A phenylalanine, second from the end of its chain, stands out in this site on ssup-72, the RNA polymerase II subunit A C-terminal domain phosphatase of Caenorhabditis elegans. It lies on a partly hydrophobic strand flanked by acidic helices.

The target sequence is: MEYSSKLRFAVSCSSNMNRSMEAHGILKKRGFNIESYGSGNQVKMPGPTVDKPNCYEFGPTTYEDIYADLTNKDLHLYTQNGLLHMVDRNRRIKSRPQRFQAETREFDIVLCLEERVFDQVVDFLNRSVGKSGNPVHVINIDIEDNAEEATFGAFFVADLCEKLERSEDFEEDIDQIITDLEENNPKRNLLHTICFY

We start from this 89-residue helical minibinder: MSMEERFEEVYEGVDDYRKGNGVSYEDVFQLFVDFFDTVAKLQLEEGRFTREENQFIIRLWKIFKKFADGDDADDIFDDLEELRRRARR

Structure prediction before any mutation:
Amino acid sequence: MEYSSKLRFAVSCSSNMNRSMEAHGILKKRGFNIESYGSGNQVKMPGPTVDKPNCYEFGPTTYEDIYADLTNKDLHLYTQNGLLHMVDRNRRIKSRPQRFQAETREFDIVLCLEERVFDQVVDFLNRSVGKSGNPVHVINIDIEDNAEEATFGAFFVADLCEKLERSEDFEEDIDQIITDLEENNPKRNLLHTICFY
Amino acid sequence: MSMEERFEEVYEGVDDYRKGNGVSYEDVFQLFVDFFDTVAKLQLEEGRFTREENQFIIRLWKIFKKFADGDDADDIFDDLEELRRRARR
Repeated sequence: MEYSSKLRFAVSCSSNMNRSMEAHGILKKRGFNIESYGSGNQVKMPGPTVDKPNCYEFGPTTYEDIYADLTNKDLHLYTQNGLLHMVDRNRRIKSRPQRFQAETREFDIVLCLEERVFDQVVDFLNRSVGKSGNPVHVINIDIEDNAEEATFGAFFVADLCEKLERSEDFEEDIDQIITDLEENNPKRNLLHTICFY
Repeated sequence: MSMEERFEEVYEGVDDYRKGNGVSYEDVFQLFVDFFDTVAKLQLEEGRFTREENQFIIRLWKIFKKFADGDDADDIFDDLEELRRRARR
């Protein structure tokens, strides 16, 4: 059996905890060349109340560190609300949440999972002009940050990535691929732009 | 300067270059670079491009890559003519 992925994919949400990791897991299982990121200033997770979130720094903090911290703070709460399960899944995929703006690797396609992330990624890429000149396509797919929508959204992301990967010339086909997906999924409205490294 | 104005500079520059009208390879190369610098600037300042604008930009980048790879200037100009025609449809 031959596994190949000619395209380099990145997927980003704000914190690299739920939506981007659900997509990362599914895409990796399907054999895509995939990395995942958050574009926010910090890794933010629900805490005991809405005004007391759990916050961690991108870079030094691992998913193992987060797992240990949540366990020490309140094992029962974070088992019951599913966050320990989510972090455990994440640490099986990679060691730590990563910030998109700290990445130096180039991608062919960057998938953003909310419009704020799309704007942050596009802004970052356009400020870094003059590196290689290679194109990168930035696509937004709005996915609500909850467990059910993270899963449904991840399958939609995988369907998009499969269509792009199977295309002989995806840059010529990308507009039609997006249009067809929107017609078949009328509640989805995708954004697309091109940047250059 | 607008993306349209930058494209016209590329178009006229390649035409003059292929005709030997005092425009060098390096002059044309810089005109392409100026276009893509403008793309980044416009996206930062004015926001998102339409899907049609994105398609125009990627097609022009493919033409630039051919130019940088040493493709014949008459062929580059033919590609620019085709791109211009698509944009006006």

All complexes here are computer models, and all outcomes are predictions drawn from them rather than measurements. Each mutant is built on the current lead, the best design so far, and compared with it. Residues numbered above 100 belong to the target, and all others mentioned belong to the binder.

Begin with Leu44→Asn on helix 2 and Arg59→Lys on helix 3: predicted to be a worse binder. Leu44 rests against the target's Asp123, Asn126 and Arg127, whereas asparagine hydrogen-bonds to Asn126 but gives up Arg127. Lysine keeps the charge of Arg59 without keeping its salt bridge to Glu172. Either loss could be responsible, and we keep the starting design.

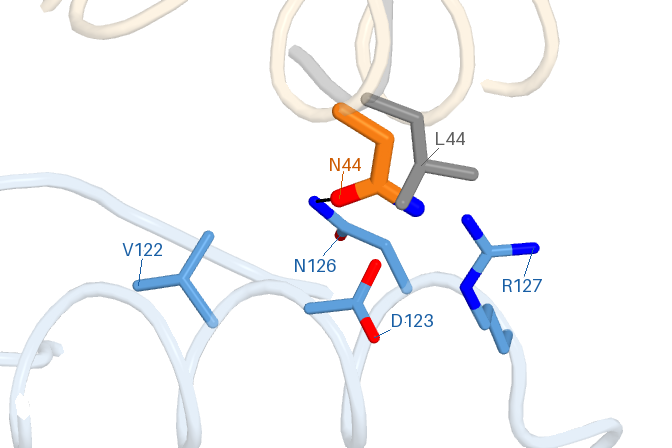
Leu44→Asn, with the old side chain gray, the new one orange, and target residues Val122, Asp123, Asn126 and Arg127 blue. The close-ups each come from a single predicted structure, whose polar contacts are dashed; only those that persist from model to model count as bonds in the text.

The Lys65→Arg mutant is predicted to bind about as well as the current lead. In this setting neither side chain makes a lasting contact from helix 3, which may explain why exchanging them matters little. Lysine stays.

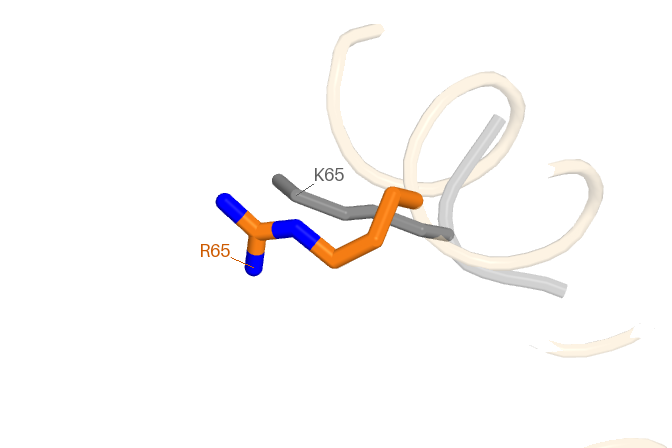
Lys65→Arg, with no target residue near enough to draw.

Modelling places Ala40→Tyr with Phe49→Ser level with the current lead. On helix 2, position 40 trades contact with Asn126 for the target's Phe196. In the loop, Ser49 hydrogen-bonds to Thr193, which phenylalanine only grazes, but the binder's Gln43 lets go of that same threonine. Gains and losses plausibly cancel, and neither mutation is kept.

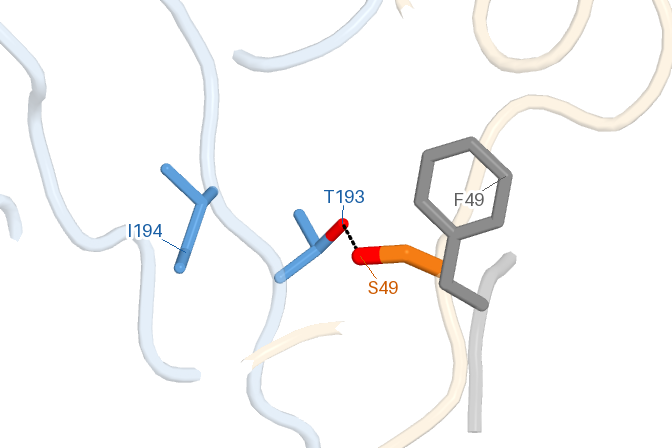
Phe49→Ser beside target residues Thr193 and Ile194.

Predicted affinity after Gln55→Arg and Trp61→Asn, both on helix 3, is improved. Gln55 already lies against the target's Asp175, and arginine adds a salt bridge to it. The smaller Asn61 still touches Phe196 but loses tryptophan's contact with Pro135. The charge pair is the more obvious explanation, though neither mutation is tested alone. Both enter the current lead.

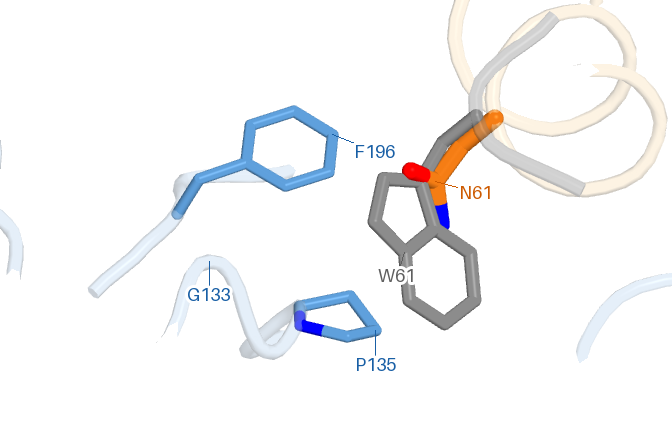
Trp61→Asn beside target residues Gly133, Pro135 and Phe196.

Next comes Val39→Ile with Lys65→Trp: a worse binder, by prediction. Neither valine nor isoleucine engages the target from helix 2, and Trp65 merely brushes Asn134 where lysine has no stable partner. Elsewhere, Arg51 loses its hydrogen bond to Thr179, Ile58 leaves Ile194 and Lys62 leaves Glu171. The added bulk may unsettle helix 3, and both mutations are dropped.

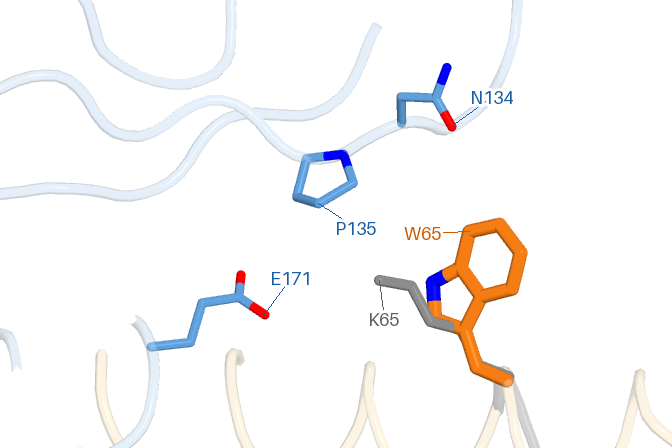
Lys65→Trp near target residues Asn134, Pro135 and Glu171.

The Asn54→Leu mutant is expected to bind the target better. From helix 3, asparagine hydrogen-bonds to Thr193 and the backbone of His192. Leucine gives up those bonds and nestles against the same residues. A buried polar group must shed its water, so a nonpolar side chain of similar size may cover this strand at lower cost. Leu54 carries forward.

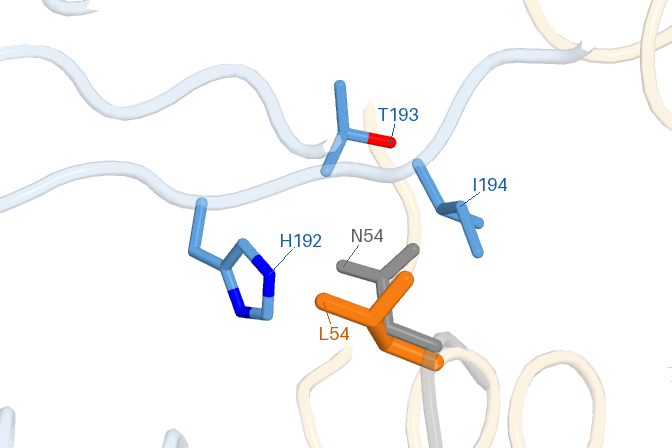
Asn54→Leu against target residues His192, Thr193 and Ile194.

The calculation puts Val33→His with Asp37→Gln on a par with the current lead. Neither helix 2 position holds on to the target before or after mutation, which fits the neutral result. We leave both as they were.

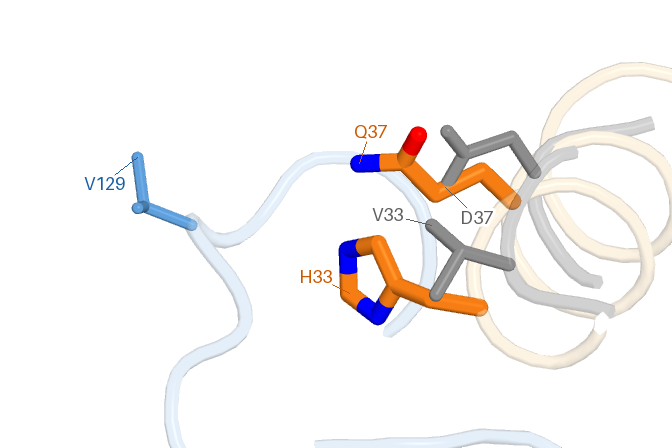
Val33→His and Asp37→Gln with target residue Val129.

After Arg48→Leu, computed affinity is reduced. This loop arginine forms salt bridges with the target's Glu115 and Asp119. Leucine settles against Phe118 and Thr193 instead, while Arg51 loses a salt bridge to Asp175 and Ile57 leaves Ile194. Here, nonpolar contact apparently cannot make up for lost charge pairing, so Arg48 stays.

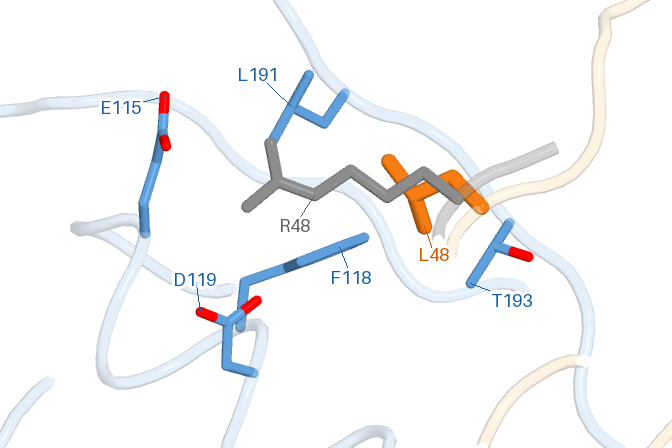
Arg48→Leu among target residues Glu115, Phe118, Asp119, Leu191 and Thr193.

Now take Ala68→Arg with Glu81→Leu: predicted to be a better binder. Arginine reaches from helix 3 to hydrogen-bond with the target's Asn134, where alanine has no partner. Asn61 also gains contact with Pro135 and a hydrogen bond to the Gly133 backbone, and Val39 meets Phe196. Position 81 on helix 4 stays out of the interface, so Arg68 is the likelier contributor, though the pair cannot prove it. Both are kept.

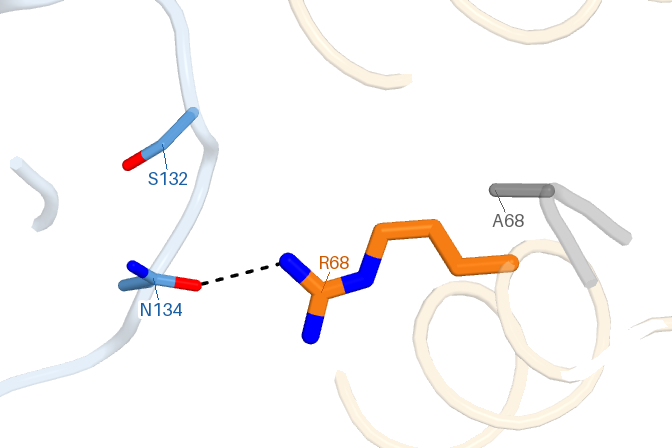
Ala68→Arg beside target residues Ser132 and Asn134.

The mutant combining Lys65→His and Arg68→Thr is predicted to bind far worse. In the current lead, Lys65 now lies against Pro135 and forms a salt bridge with Glu171. Histidine exchanges these for a hydrogen bond to the Gly133 backbone, and Thr68 loses Asn134. The binder's Val39 and Ile57 also slip off Phe196 and Ile194, respectively. Long, positive side chains seem to suit this region, and we discard the pair.

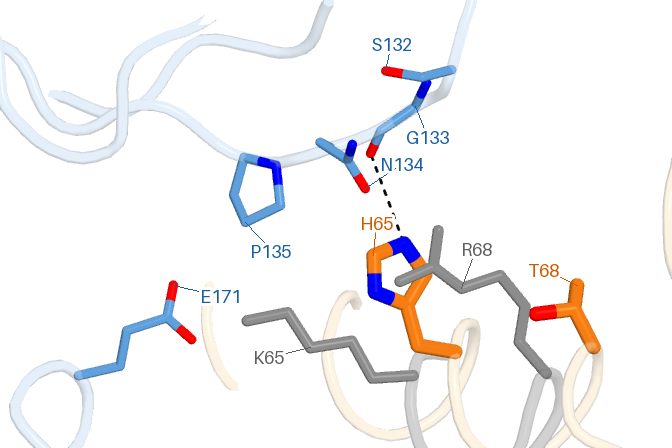
Lys65→His and Arg68→Thr with target residues Ser132 through Pro135 and Glu171.

Modelling ranks Val33→His with Lys65→Arg above the current lead. His33 skims Val129, Gly130 and Lys131, while valine skims only Lys131. Arg65 retains lysine's contacts with Pro135 and Glu171, so the contacts do not clearly explain the gain. Each mutation has appeared in a neutral mutant, suggesting that their value depends on each other or on the changed background. Both carry forward.

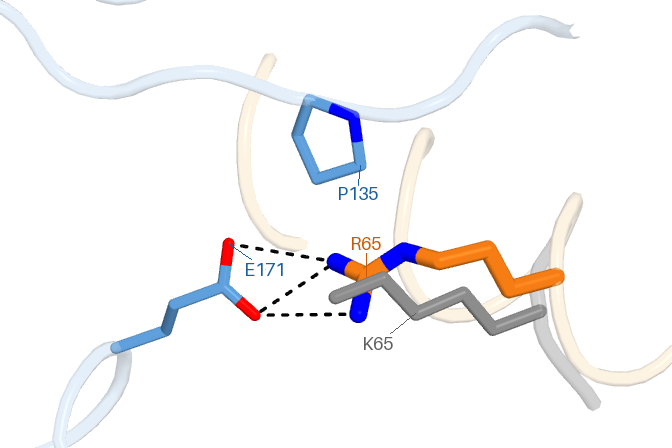
Lys65→Arg beside target residues Pro135 and Glu171.

Expected affinity falls after the reversions Arg65→Lys and Arg68→Ala. Lys65 hydrogen-bonds to the Gly133 backbone instead of engaging Pro135 and Glu171, and alanine forfeits arginine's hydrogen bonds to Asn134 and the Ser132 backbone. Since lysine does reach Glu171 in the previous lead, Arg68 may help hold this stretch of helix in place. Both arginines stay.

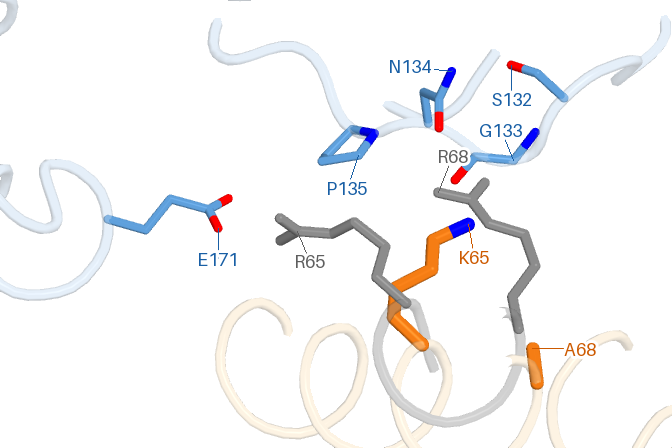
Arg65→Lys and Arg68→Ala with target residues Ser132 through Pro135 and Glu171.

Consider Ala40→Thr with Gln43→Arg: a far worse binder in the prediction. Thr40 keeps alanine's contact with Asn126. Arg43 preserves glutamine's hydrogen bonds to Thr193 and the Ile194 backbone and adds one to Asn126, which it now leans on in place of Thr193. However, Leu44 loses Asp123 and Arg127, and Ile57 loses Ile194. Larger side chains on helix 2 may disturb the surrounding fit, and neither is adopted.

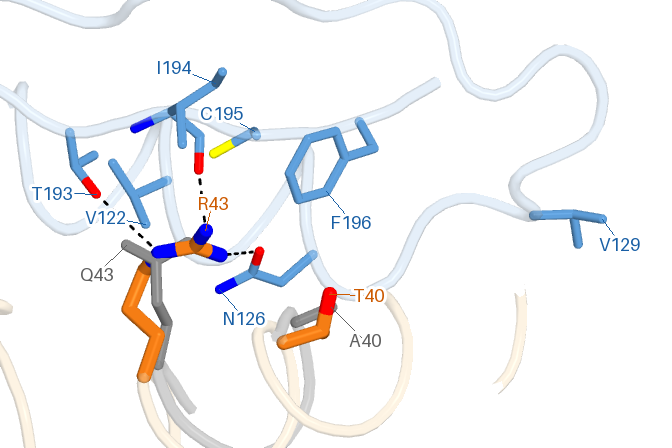
Ala40→Thr and Gln43→Arg among target residues including Asn126, Thr193, Ile194 and Phe196.

The mutant carrying Ala40→Gln and Arg48→Ala is computed to bind much more weakly. Gln40 swaps contact with Asn126 for a hydrogen bond to the Phe196 backbone, while Ala48 abandons Glu115 and Asp119. Losing those salt bridges is a likely cause, given the result with leucine at 48, although Gln40 may contribute. The current lead stands.

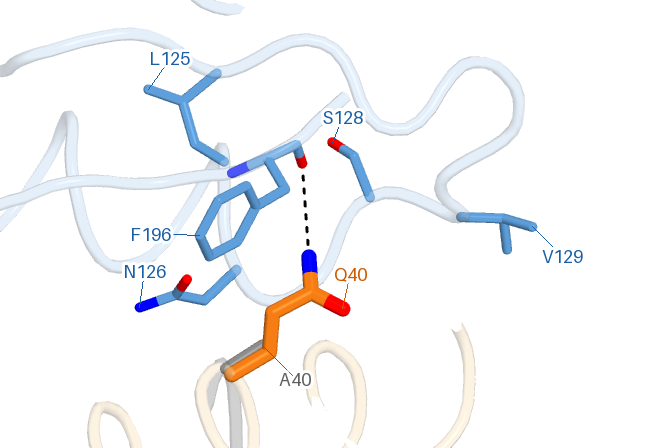
Ala40→Gln near target residues Leu125, Asn126, Ser128, Val129 and Phe196.

The prediction for Asp78→Arg is level with the current lead. Neither residue engages the target from helix 4, so extra positive charge seems to achieve little without a partner. Asp78 stays.

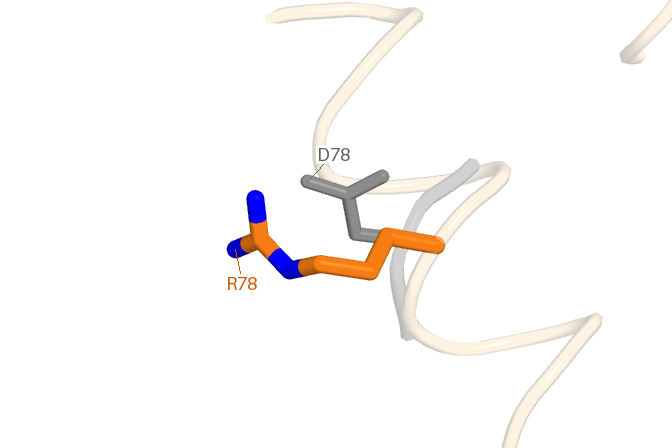
Asp78→Arg, with no target residue close enough to show.

The best design overall carries Val33→His, Asn54→Leu, Gln55→Arg, Trp61→Asn, Lys65→Arg, Ala68→Arg and Glu81→Leu. It is predicted to bind far better than the starting design, and its interface is modelled with confidence.

Its sequence is: MSMEERFEEVYEGVDDYRKGNGVSYEDVFQLFHDFFDTVAKLQLEEGRFTREELRFIIRLNKIFRKFRDGDDADDIFDDLLELRRRARR

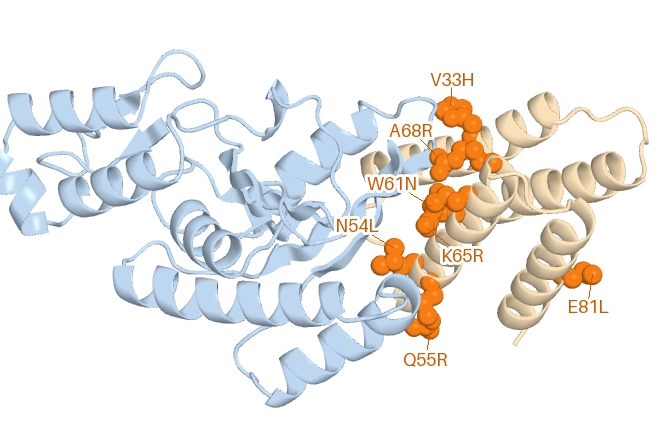
The whole final complex, with the target pale blue, the binder pale orange and the mutated side chains as orange spheres.

Against this target, the predictions favor nonpolar cover for the strand from His192 to Phe196, supplied by the binder's Phe36, Val39, Leu54 and Ile57. Leucine at 54 is the one improvement shown by a single mutation. Gln43 hydrogen-bonds to that strand, Ala40 and Leu44 fit against the helix around Asn126, and a compact asparagine suffices at 61.

Around this center, they favor long, positive side chains facing the target's acids: Arg48 to Glu115 and Asp119, Arg51 to Glu182, Arg55 to Asp175, Arg59 to Glu172, Lys62 to Asp169 and Glu172, and Arg65 to Glu171. Arg68 extends the interface by hydrogen-bonding to Ser132 and Asn134.

They argue against removing the charge at 48 and, on the evidence of paired mutations, against shortening 68, placing an aromatic ring at 65, enlarging 40 and 43 together, or combining a polar 44 with lysine at 59. Avoid gaining a hydrogen bond at the expense of nearby packing and salt bridges, a trade that repeatedly accompanies weaker predicted binding.